The starting design is an 87-residue minibinder that lays one strand along a strand of its target, bacterial phosphopantetheine adenylyltransferase, and rests two helices on the neighbouring surface. All structures and outcomes here come from prediction, so real binding may differ.

Target sequence: MAVAVYPGRFDPVTNGHLDITQRAAAMFEQLVVAVYDMPDAVFPIEERVMMFEEAVKNLPNVIVKSFSGLVVAFAREEKANVLVRGIRAFTDFEAEFDMALMNKKMAPEIESVYLMASLEHLFVSGRRIREVANLGYDASDLVPPHVAEALRRKFNC

Starting binder: SDELEDLEMKLEMIETQKKALQESKEILEEEPEKREVVVSKSLGNIKFVVIIEKEENTEEVLQENIEFLEKSIEALEKLEEEIKKRM

Here is the predicted structure of the unmutated complex.
């Protein structure tokens, strides 16, 4: 089995992200969840990593790390031969395929595996969670309890 | 051109994903007792894996996703035609 990287913003991690993580962890010898360090995140990089680590503490072959720069460069540093992406058919489809095309051109030796799992999670992204939480929507059924608490602290809801 | 080639590859990727969803829906219709469906489609070094745990609304959500992909294909095909006219 191969080492795979699951990259994303995870701002914050959602139940949809965790569903993909569990399925990918079952498919690969090791899964590196790669949290993208970017300046405009709602949650600081350290907090996003910690929230994901807590959520996957029962998955022994999952490691959570931060990264910046190109995902294929990070994958090469981790000696990973697979990139895992979750795909949500409705909202981020074009961006996911644009990224897949770029990764194919830059690193043809790295296989991209797109997982579409658990249909109830397909329509919920971290961006959408942040948007609805900022509008006062209770997101507690879409994220783990500790993430729901972090959202309430951030947005006072 | 690079723009046209990128668009054509994007169309192939979307069509491949749509086929994976269509096959998943067909399996659920033909084998209604199945609880989980796994369909894999490959396009070069890209693999689309659909993993579906059957629920009450699974077929409806699959159909909605297929229709969204069809609309995306139509939009990209129109863009492809516009790019070809500029060439």
């Amino acid at each position: 089995m191969a080492v795979a990287v699951y990259p994303g913003r995870f701002d914050p991690v959602t139940n949809g992200h965790l569903d993909i993580t569990q399925r990918a962890a079952a498919m690969f010898e090791q899964l590196v969840v790669a949290v993208y360090d970017m300046p405009d995140a709602v949650f600081p990089i350290e907090e996003r990593v910690m929230m994901f680590e807590e959520a996957v503490k029962n998955l022994p072959n999952v490691i959570v790390k931060s990264f910046s720069g190109l995902v294929v460069a990070f994958a090469r540093e981790e000696k990973a031969n697979v990139l895992v992406r979750g795909i949500r058919a409705f909202t981020d489809f074009e961006a996911e395929f644009d990224m897949a095309l770029m990764n194919k051109k830059m690193a043809p030796e790295i296989e991209s595996v797109y997982l579409m799992a658990s249909l109830e999670h397909l329509f919920v992204s971290g961006r959408r969670i942040r948007e609805v939480a900022n509008l006062g929507y209770d997101a507690s059924d879409l994220v783990p309890p500790h993430v729901a608490e972090a959202l309430r602290r951030k947005f006072n809801c | 051109s690079d723009e046209l080639e990128d668009l054509e590859m994007k169309l192939e990727m979307i069509e491949t994903q749509k086929k994976a969803l269509q096959e998943s829906k067909e399996i659920l219709e033909e084998e209604p007792e199945k609880r989980e469906v796994v369909v894999s489609k490959s396009l070069g070094n890209i693999k689309f894996v659909v993993i579906i745990e059957k629920e009450e609304n699974t077929e409806e959500v699959l159909q909605e996703n297929i229709e969204f992909l069809e609309k995306s294909i139509e939009a990209l095909e129109k863009l492809e035609e516009e790019i070809k006219k500029r060439m």

Binder residues 45 to 51 make backbone hydrogen bonds with the target's Ser112, Tyr114 and Met116. The binder's first helix covers the target's Phe93, Phe97 and Leu101, and its second reaches Ala89 and Phe90. Each variant is built from, and compared with, the best design so far, called the incumbent. Edited positions are always the binder's.

## Positions 6, 10 and 69

What follows from changing aspartate 6 to glutamate, lysine 10 to leucine and leucine 69 to serine? The variant is a poorer predicted binder, with no reliable placement on the target. In the incumbent, these helical residues pair with the target's Lys105, pair with Asp98 and touch Phe93, respectively. Losing a salt bridge and a hydrophobic contact together may be the cost.

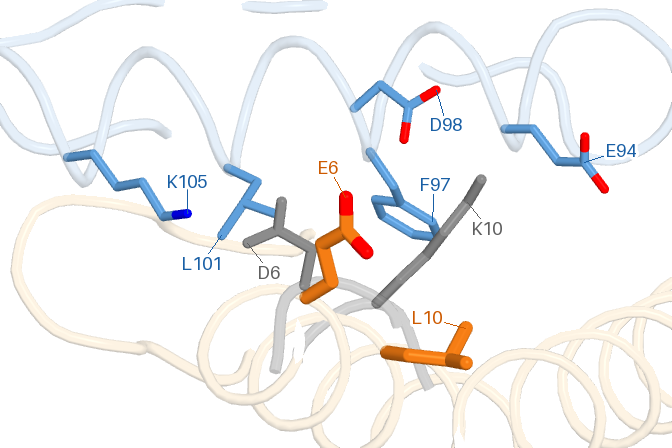
Aspartate 6 to glutamate and lysine 10 to leucine, overlaid on the earlier pose near target Asp98, Leu101 and Lys105, with old side chains gray, new ones orange and target residues blue. In every panel, a dashed line is a polar contact in that particular model; the text counts only contacts that most of the models share.

## Positions 13, 14 and 43

How about methionine 13 to alanine, isoleucine 14 to arginine and leucine 43 to proline? This too is a poorer predicted binder, and its pose is uncertain. Binder Met13 and Ile14 cover the target's Phe97, with Ile14 also reaching Phe93. A smaller side chain and a charged one probably suit those rings badly, though proline could also disturb the binder's first strand.

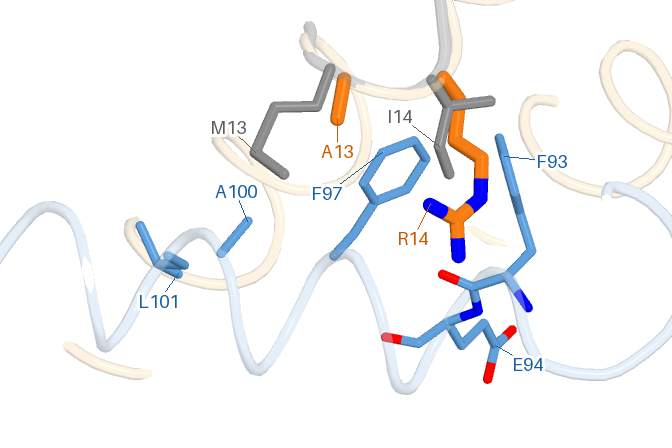
Methionine 13 to alanine and isoleucine 14 to arginine, overlaid on the earlier pose beside target Phe93 and Phe97.

## Positions 14, 45 and 52

Does the target accept isoleucine 14 to glutamate, asparagine 45 to tyrosine and isoleucine 52 to tyrosine? The result is a poorer predicted binder that cannot be placed with confidence. Charge again replaces the contact with the target's phenylalanines, and bulky rings replace binder Asn45, which hydrogen-bonds to the backbone of target Pro108 and Ile110, and Ile52, which touches target Leu119. Any of these could be responsible.

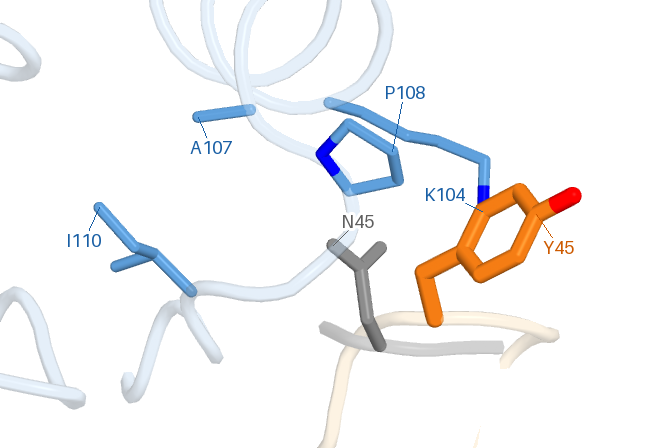
Asparagine 45 to tyrosine, overlaid on the earlier pose near target Pro108 and Ile110.

## Positions 53 and 64

What do glutamate 53 to aspartate and glutamate 64 to lysine do? Predicted binding stays about level. The shorter acid in the binder's loop keeps the salt bridge to target Arg23. Binder Lys64 gives up the contact with target Phe90, which seems to matter little here.

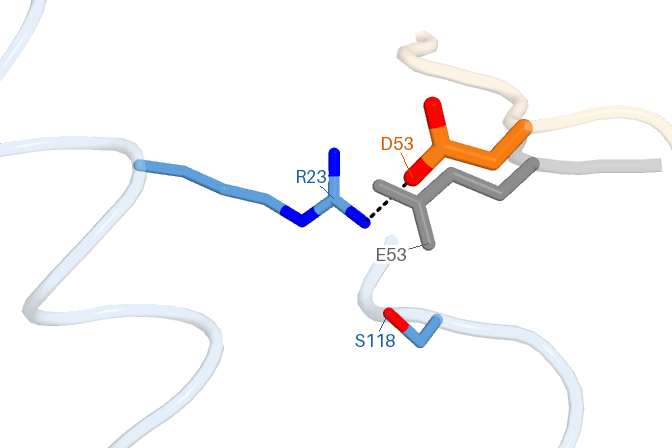
Glutamate 53 to aspartate, with target Arg23 and Ser118.

## Positions 10 and 47

Can rings stand in for lysines, with lysine 10 to histidine and lysine 47 to tyrosine? They give a poorer predicted binder with no dependable pose. The binder's lysines form salt bridges with the target's Asp98 and Glu111, and neither replacement is reliably positive, so lost charge pairing is a plausible cause.

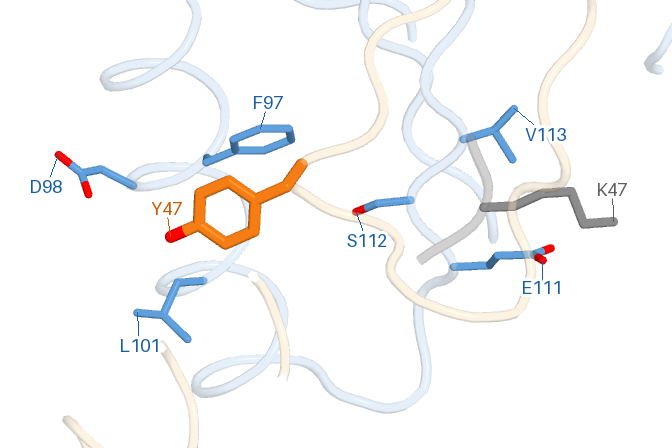
Lysine 47 to tyrosine, overlaid on the earlier pose near target Glu111, Ser112 and Val113.

## Positions 52 and 55

And isoleucine 52 to leucine with glutamate 55 to alanine? This variant is a better predicted binder and becomes the incumbent. Binder Leu52 touches target Leu119, as isoleucine did. Alanine removes a loop acid that sat close to the target's Glu120, probably easing repulsion, and binder Lys10 gains contact with target Leu101. Neither edit is tested alone.

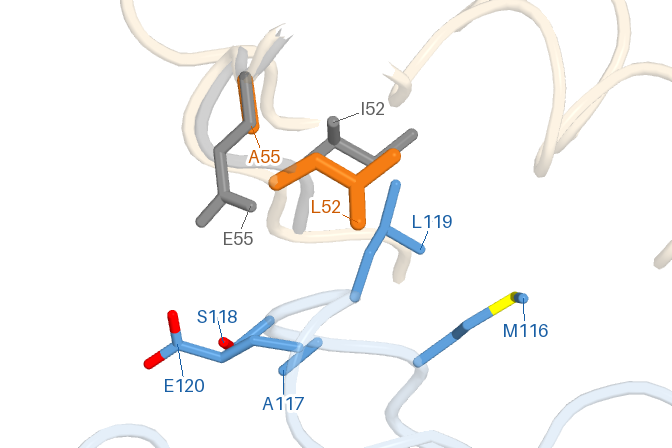
Isoleucine 52 to leucine and glutamate 55 to alanine, near target Leu119 and Glu120.

## Positions 47 and 65

What comes of lysine 47 to arginine and asparagine 65 to histidine? Together they make a better predicted binder, and both are carried forward. On the binder's pairing strand, Arg47 keeps the backbone bonds and the salt bridge to target Glu111, and its larger side chain also lies against Glu111 and Val113. Binder His65 touches target Ala89 and Met116 just as asparagine did, so arginine offers the more visible explanation.

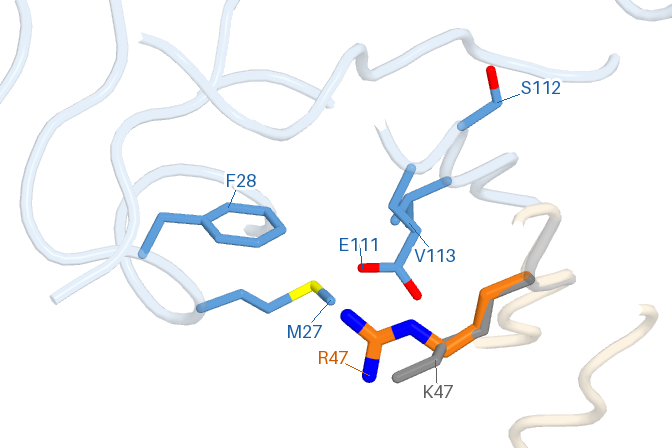
Lysine 47 to arginine, beside target Glu111 and Val113.

## Positions 31, 47 and 72

Suppose we change glutamate 31 to asparagine, arginine 47 to lysine and serine 72 to leucine? We get a poorer predicted binder. Binder positions 31 and 72 have no lasting contact with the target before or after. Lys47 keeps its bridge to target Glu111 but loses arginine's extra packing, a likely cost despite a new contact between binder His65 and target Phe93.

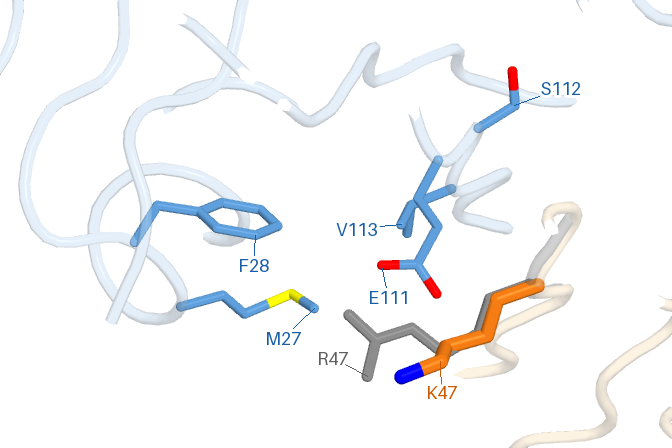
Arginine 47 to lysine, beside target Glu111 and Val113.

## Positions 47 and 68

How does arginine 47 to glutamate fare alongside phenylalanine 68 to tyrosine? The pair yields a poorer predicted binder. The backbone bonds survive, but binder Glu47 now faces the target's Glu111 with the same charge. That repulsion probably outweighs anything binder Tyr68 gains by touching target Phe93 as well as Phe90.

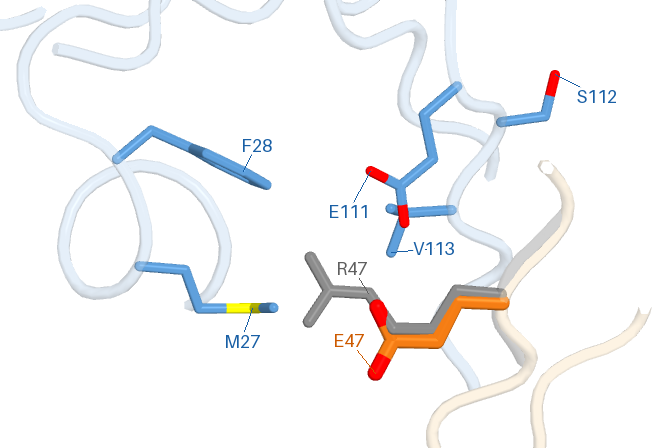
Arginine 47 to glutamate, beside target Glu111 and Val113.

## Positions 45 and 53

What about two polar swaps, asparagine 45 to histidine and glutamate 53 to glutamine? A poorer predicted binder results. Binder His45 still bonds to the backbone of target Pro108 and Ser112, but loses asparagine's hydrogen bonds to Lys104 and Ile110, suggesting that the small amide fits this loop better. Binder Gln53 drops what had become a faint contact with target Arg23.

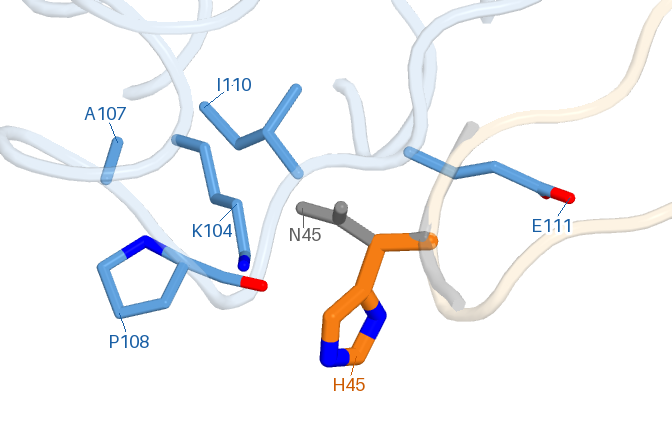
Asparagine 45 to histidine, among target Lys104, Pro108 and Ile110.

## Positions 53 and 64 again

Do glutamate 53 to lysine and glutamate 64 to threonine change the picture? They make a poorer predicted binder. Binder Thr64 sits more fully against target Phe90, while Lys53 loses the marginal contact with target Arg23. A positive charge near that arginine may be unwelcome, but the contacts alone explain little.

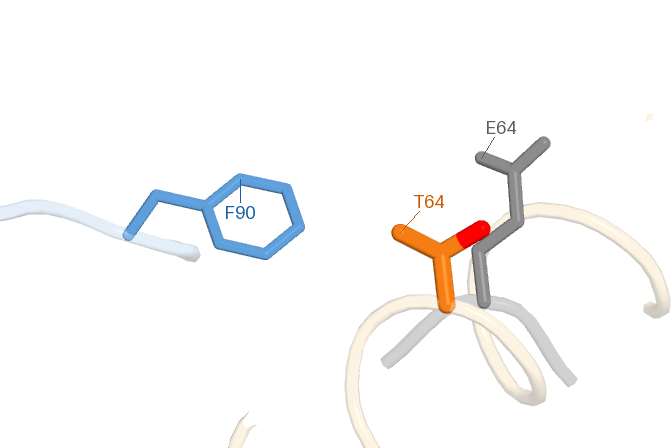
Glutamate 64 to threonine, beside target Phe90.

## Positions 14 and 52

Do edits as mild as isoleucine 14 to valine and leucine 52 to isoleucine register? They do, giving a poorer predicted binder. Binder Val14 still touches the target's Phe93 and Phe97, Ile52 still touches Leu119, and binder Glu53 even regains its bridge to target Arg23. The contacts do not account for the decline.

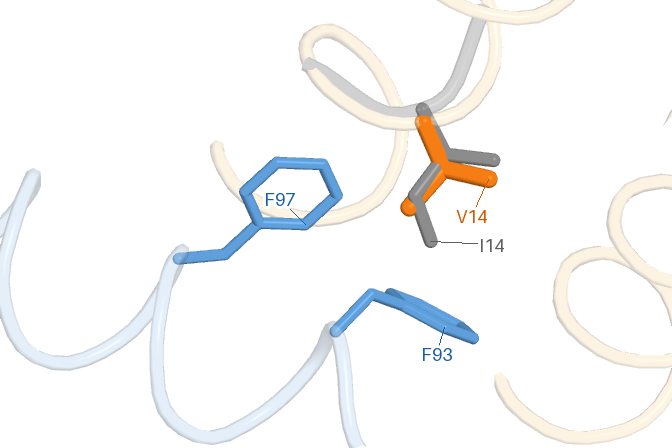
Isoleucine 14 to valine, against target Phe93 and Phe97.

## Positions 14 and 68

What if isoleucine 14 to valine comes with phenylalanine 68 to tyrosine? This is neither a better nor a poorer predicted binder, and the incumbent stays. Binder Val14 keeps target Phe97 but leaves Phe93, which binder Tyr68 now reaches. Unless the edits offset each other, this points to Ile52 and Glu47 as the liabilities in the earlier pairings.

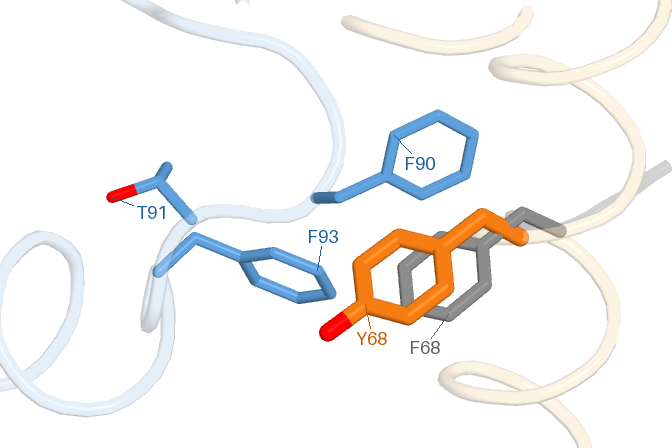
Phenylalanine 68 to tyrosine, near target Phe90 and Phe93.

## Positions 47 and 52

Where do arginine 47 to isoleucine and leucine 52 to isoleucine lead? They lead to a poorer predicted binder. Binder Ile47 keeps the backbone bonds and touches target Val113, but cannot form a salt bridge with Glu111. Hydrophobic contact alone may be insufficient, though binder Ile52, still against target Leu119, could share the blame.

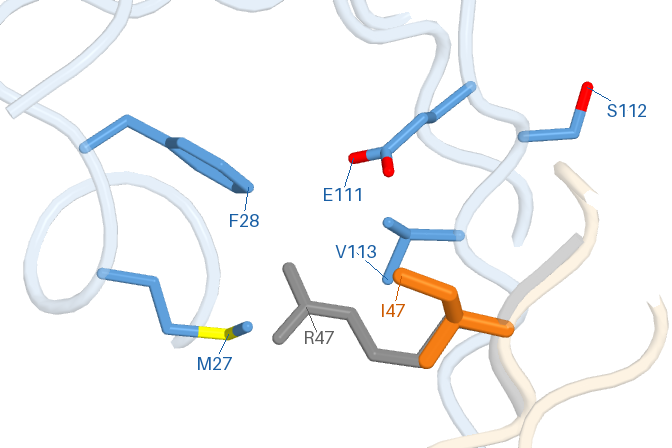
Arginine 47 to isoleucine, beside target Glu111 and Val113.

## Positions 2, 17 and 51

What happens with aspartate 2 to glutamate, glutamine 17 to leucine and isoleucine 51 to aspartate? The variant is a far better predicted binder and takes over as incumbent. The binder's longer Glu2 reaches a new salt bridge with target Lys105. Leu17 settles against target Phe93, where glutamine only grazed Ile87, Phe97 and Met116. Asp51 keeps isoleucine's contact with target Arg23 and its backbone pairing with Met116, and adds a salt bridge and a backbone hydrogen bond to Arg23.

The interface also shifts: binder Phe68 gains target Ala89 and Met116, and binder Lys10 gains Glu94, while binder Leu52, Thr58 and Val61 leave target Leu119. Each edit looks chemically apt, but their shares cannot be separated.

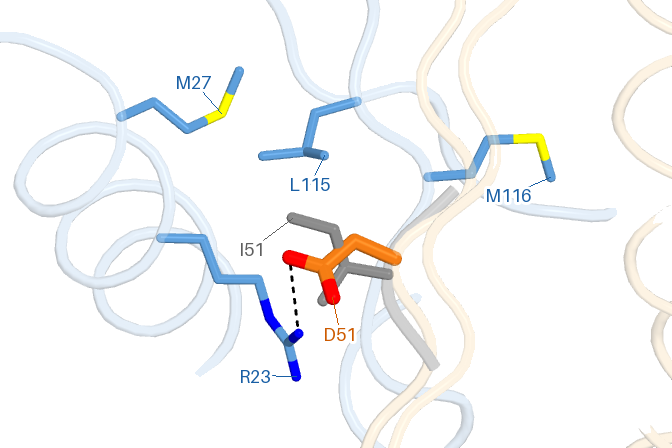
Isoleucine 51 to aspartate, with target Arg23 and Met116.

## Positions 51 and 71

How do aspartate 51 to proline and lysine 71 to leucine compare? This is a far poorer predicted binder, lacking a trustworthy pose. Proline has neither a charge for target Arg23 nor a backbone NH for strand pairing, which would undermine the link to target Met116. Binder Lys71 had no stable target contact, so proline is the likelier cause.

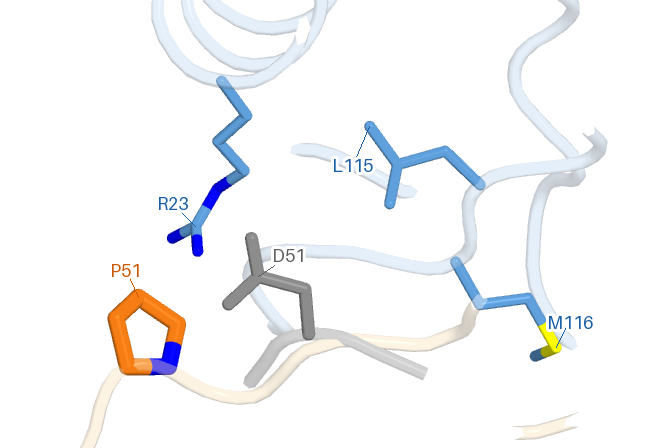
Aspartate 51 to proline, overlaid on the earlier pose near target Arg23 and Met116.

## Positions 47 and 64

What is the effect of arginine 47 to lysine with glutamate 64 to alanine? The outcome is a far poorer predicted binder whose placement is unresolved. Binder Glu64 only brushed target Leu119, whereas Arg47 engaged Glu111 and Val113. Yet lysine held a pose in earlier designs, so the size of the drop is unexplained.

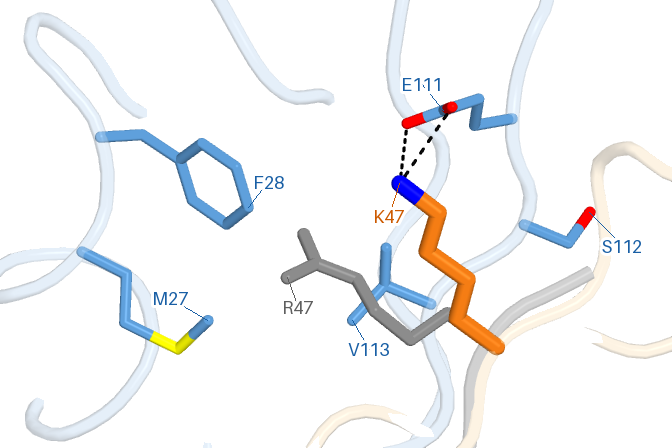
Arginine 47 to lysine, beside target Glu111 and Val113.

## What the predictions favor

The best design is a far better predicted binder than the start, with a confidently modelled interface. It carries Glu2, Leu17, Arg47, Asp51, Leu52, Ala55 and His65.

Final binder: SEELEDLEMKLEMIETLKKALQESKEILEEEPEKREVVVSKSLGNIRFVVDLEKAENTEEVLQEHIEFLEKSIEALEKLEEEIKKRM

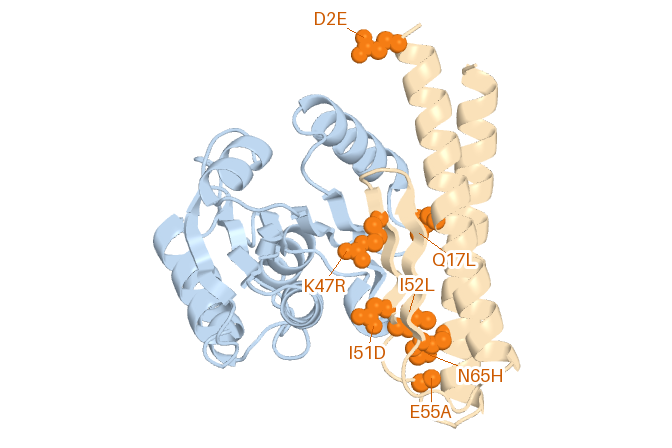
The whole final complex, with the target pale blue, the binder pale orange and side chains that differ from the start as orange spheres.

The predictions favor an unbroken binder strand paired with the target's Ser112, Tyr114 and Met116. Along it they favor asparagine at 45 for the target's loop backbone, arginine at 47 for Glu111 and Val113, and aspartate at 51 for Arg23.

The target's Phe93, Phe97 and Leu101 are best covered by hydrophobic side chains, here at binder positions 9, 13, 14, 17, 48, 76 and 79, while binder Phe68 covers target Ala89, Met116, Leu119 and Leu122. Around that patch, binder acids at 2 and 6 meet target Lys105, and binder Lys10 and Arg86 meet target Glu94, with Lys10 also reaching Asp98.

Although edits were only tested in groups, the predictions argue against charge at binder position 14, rings at 45, proline in the pairing strand, and acids facing the target's Glu111 or Glu120.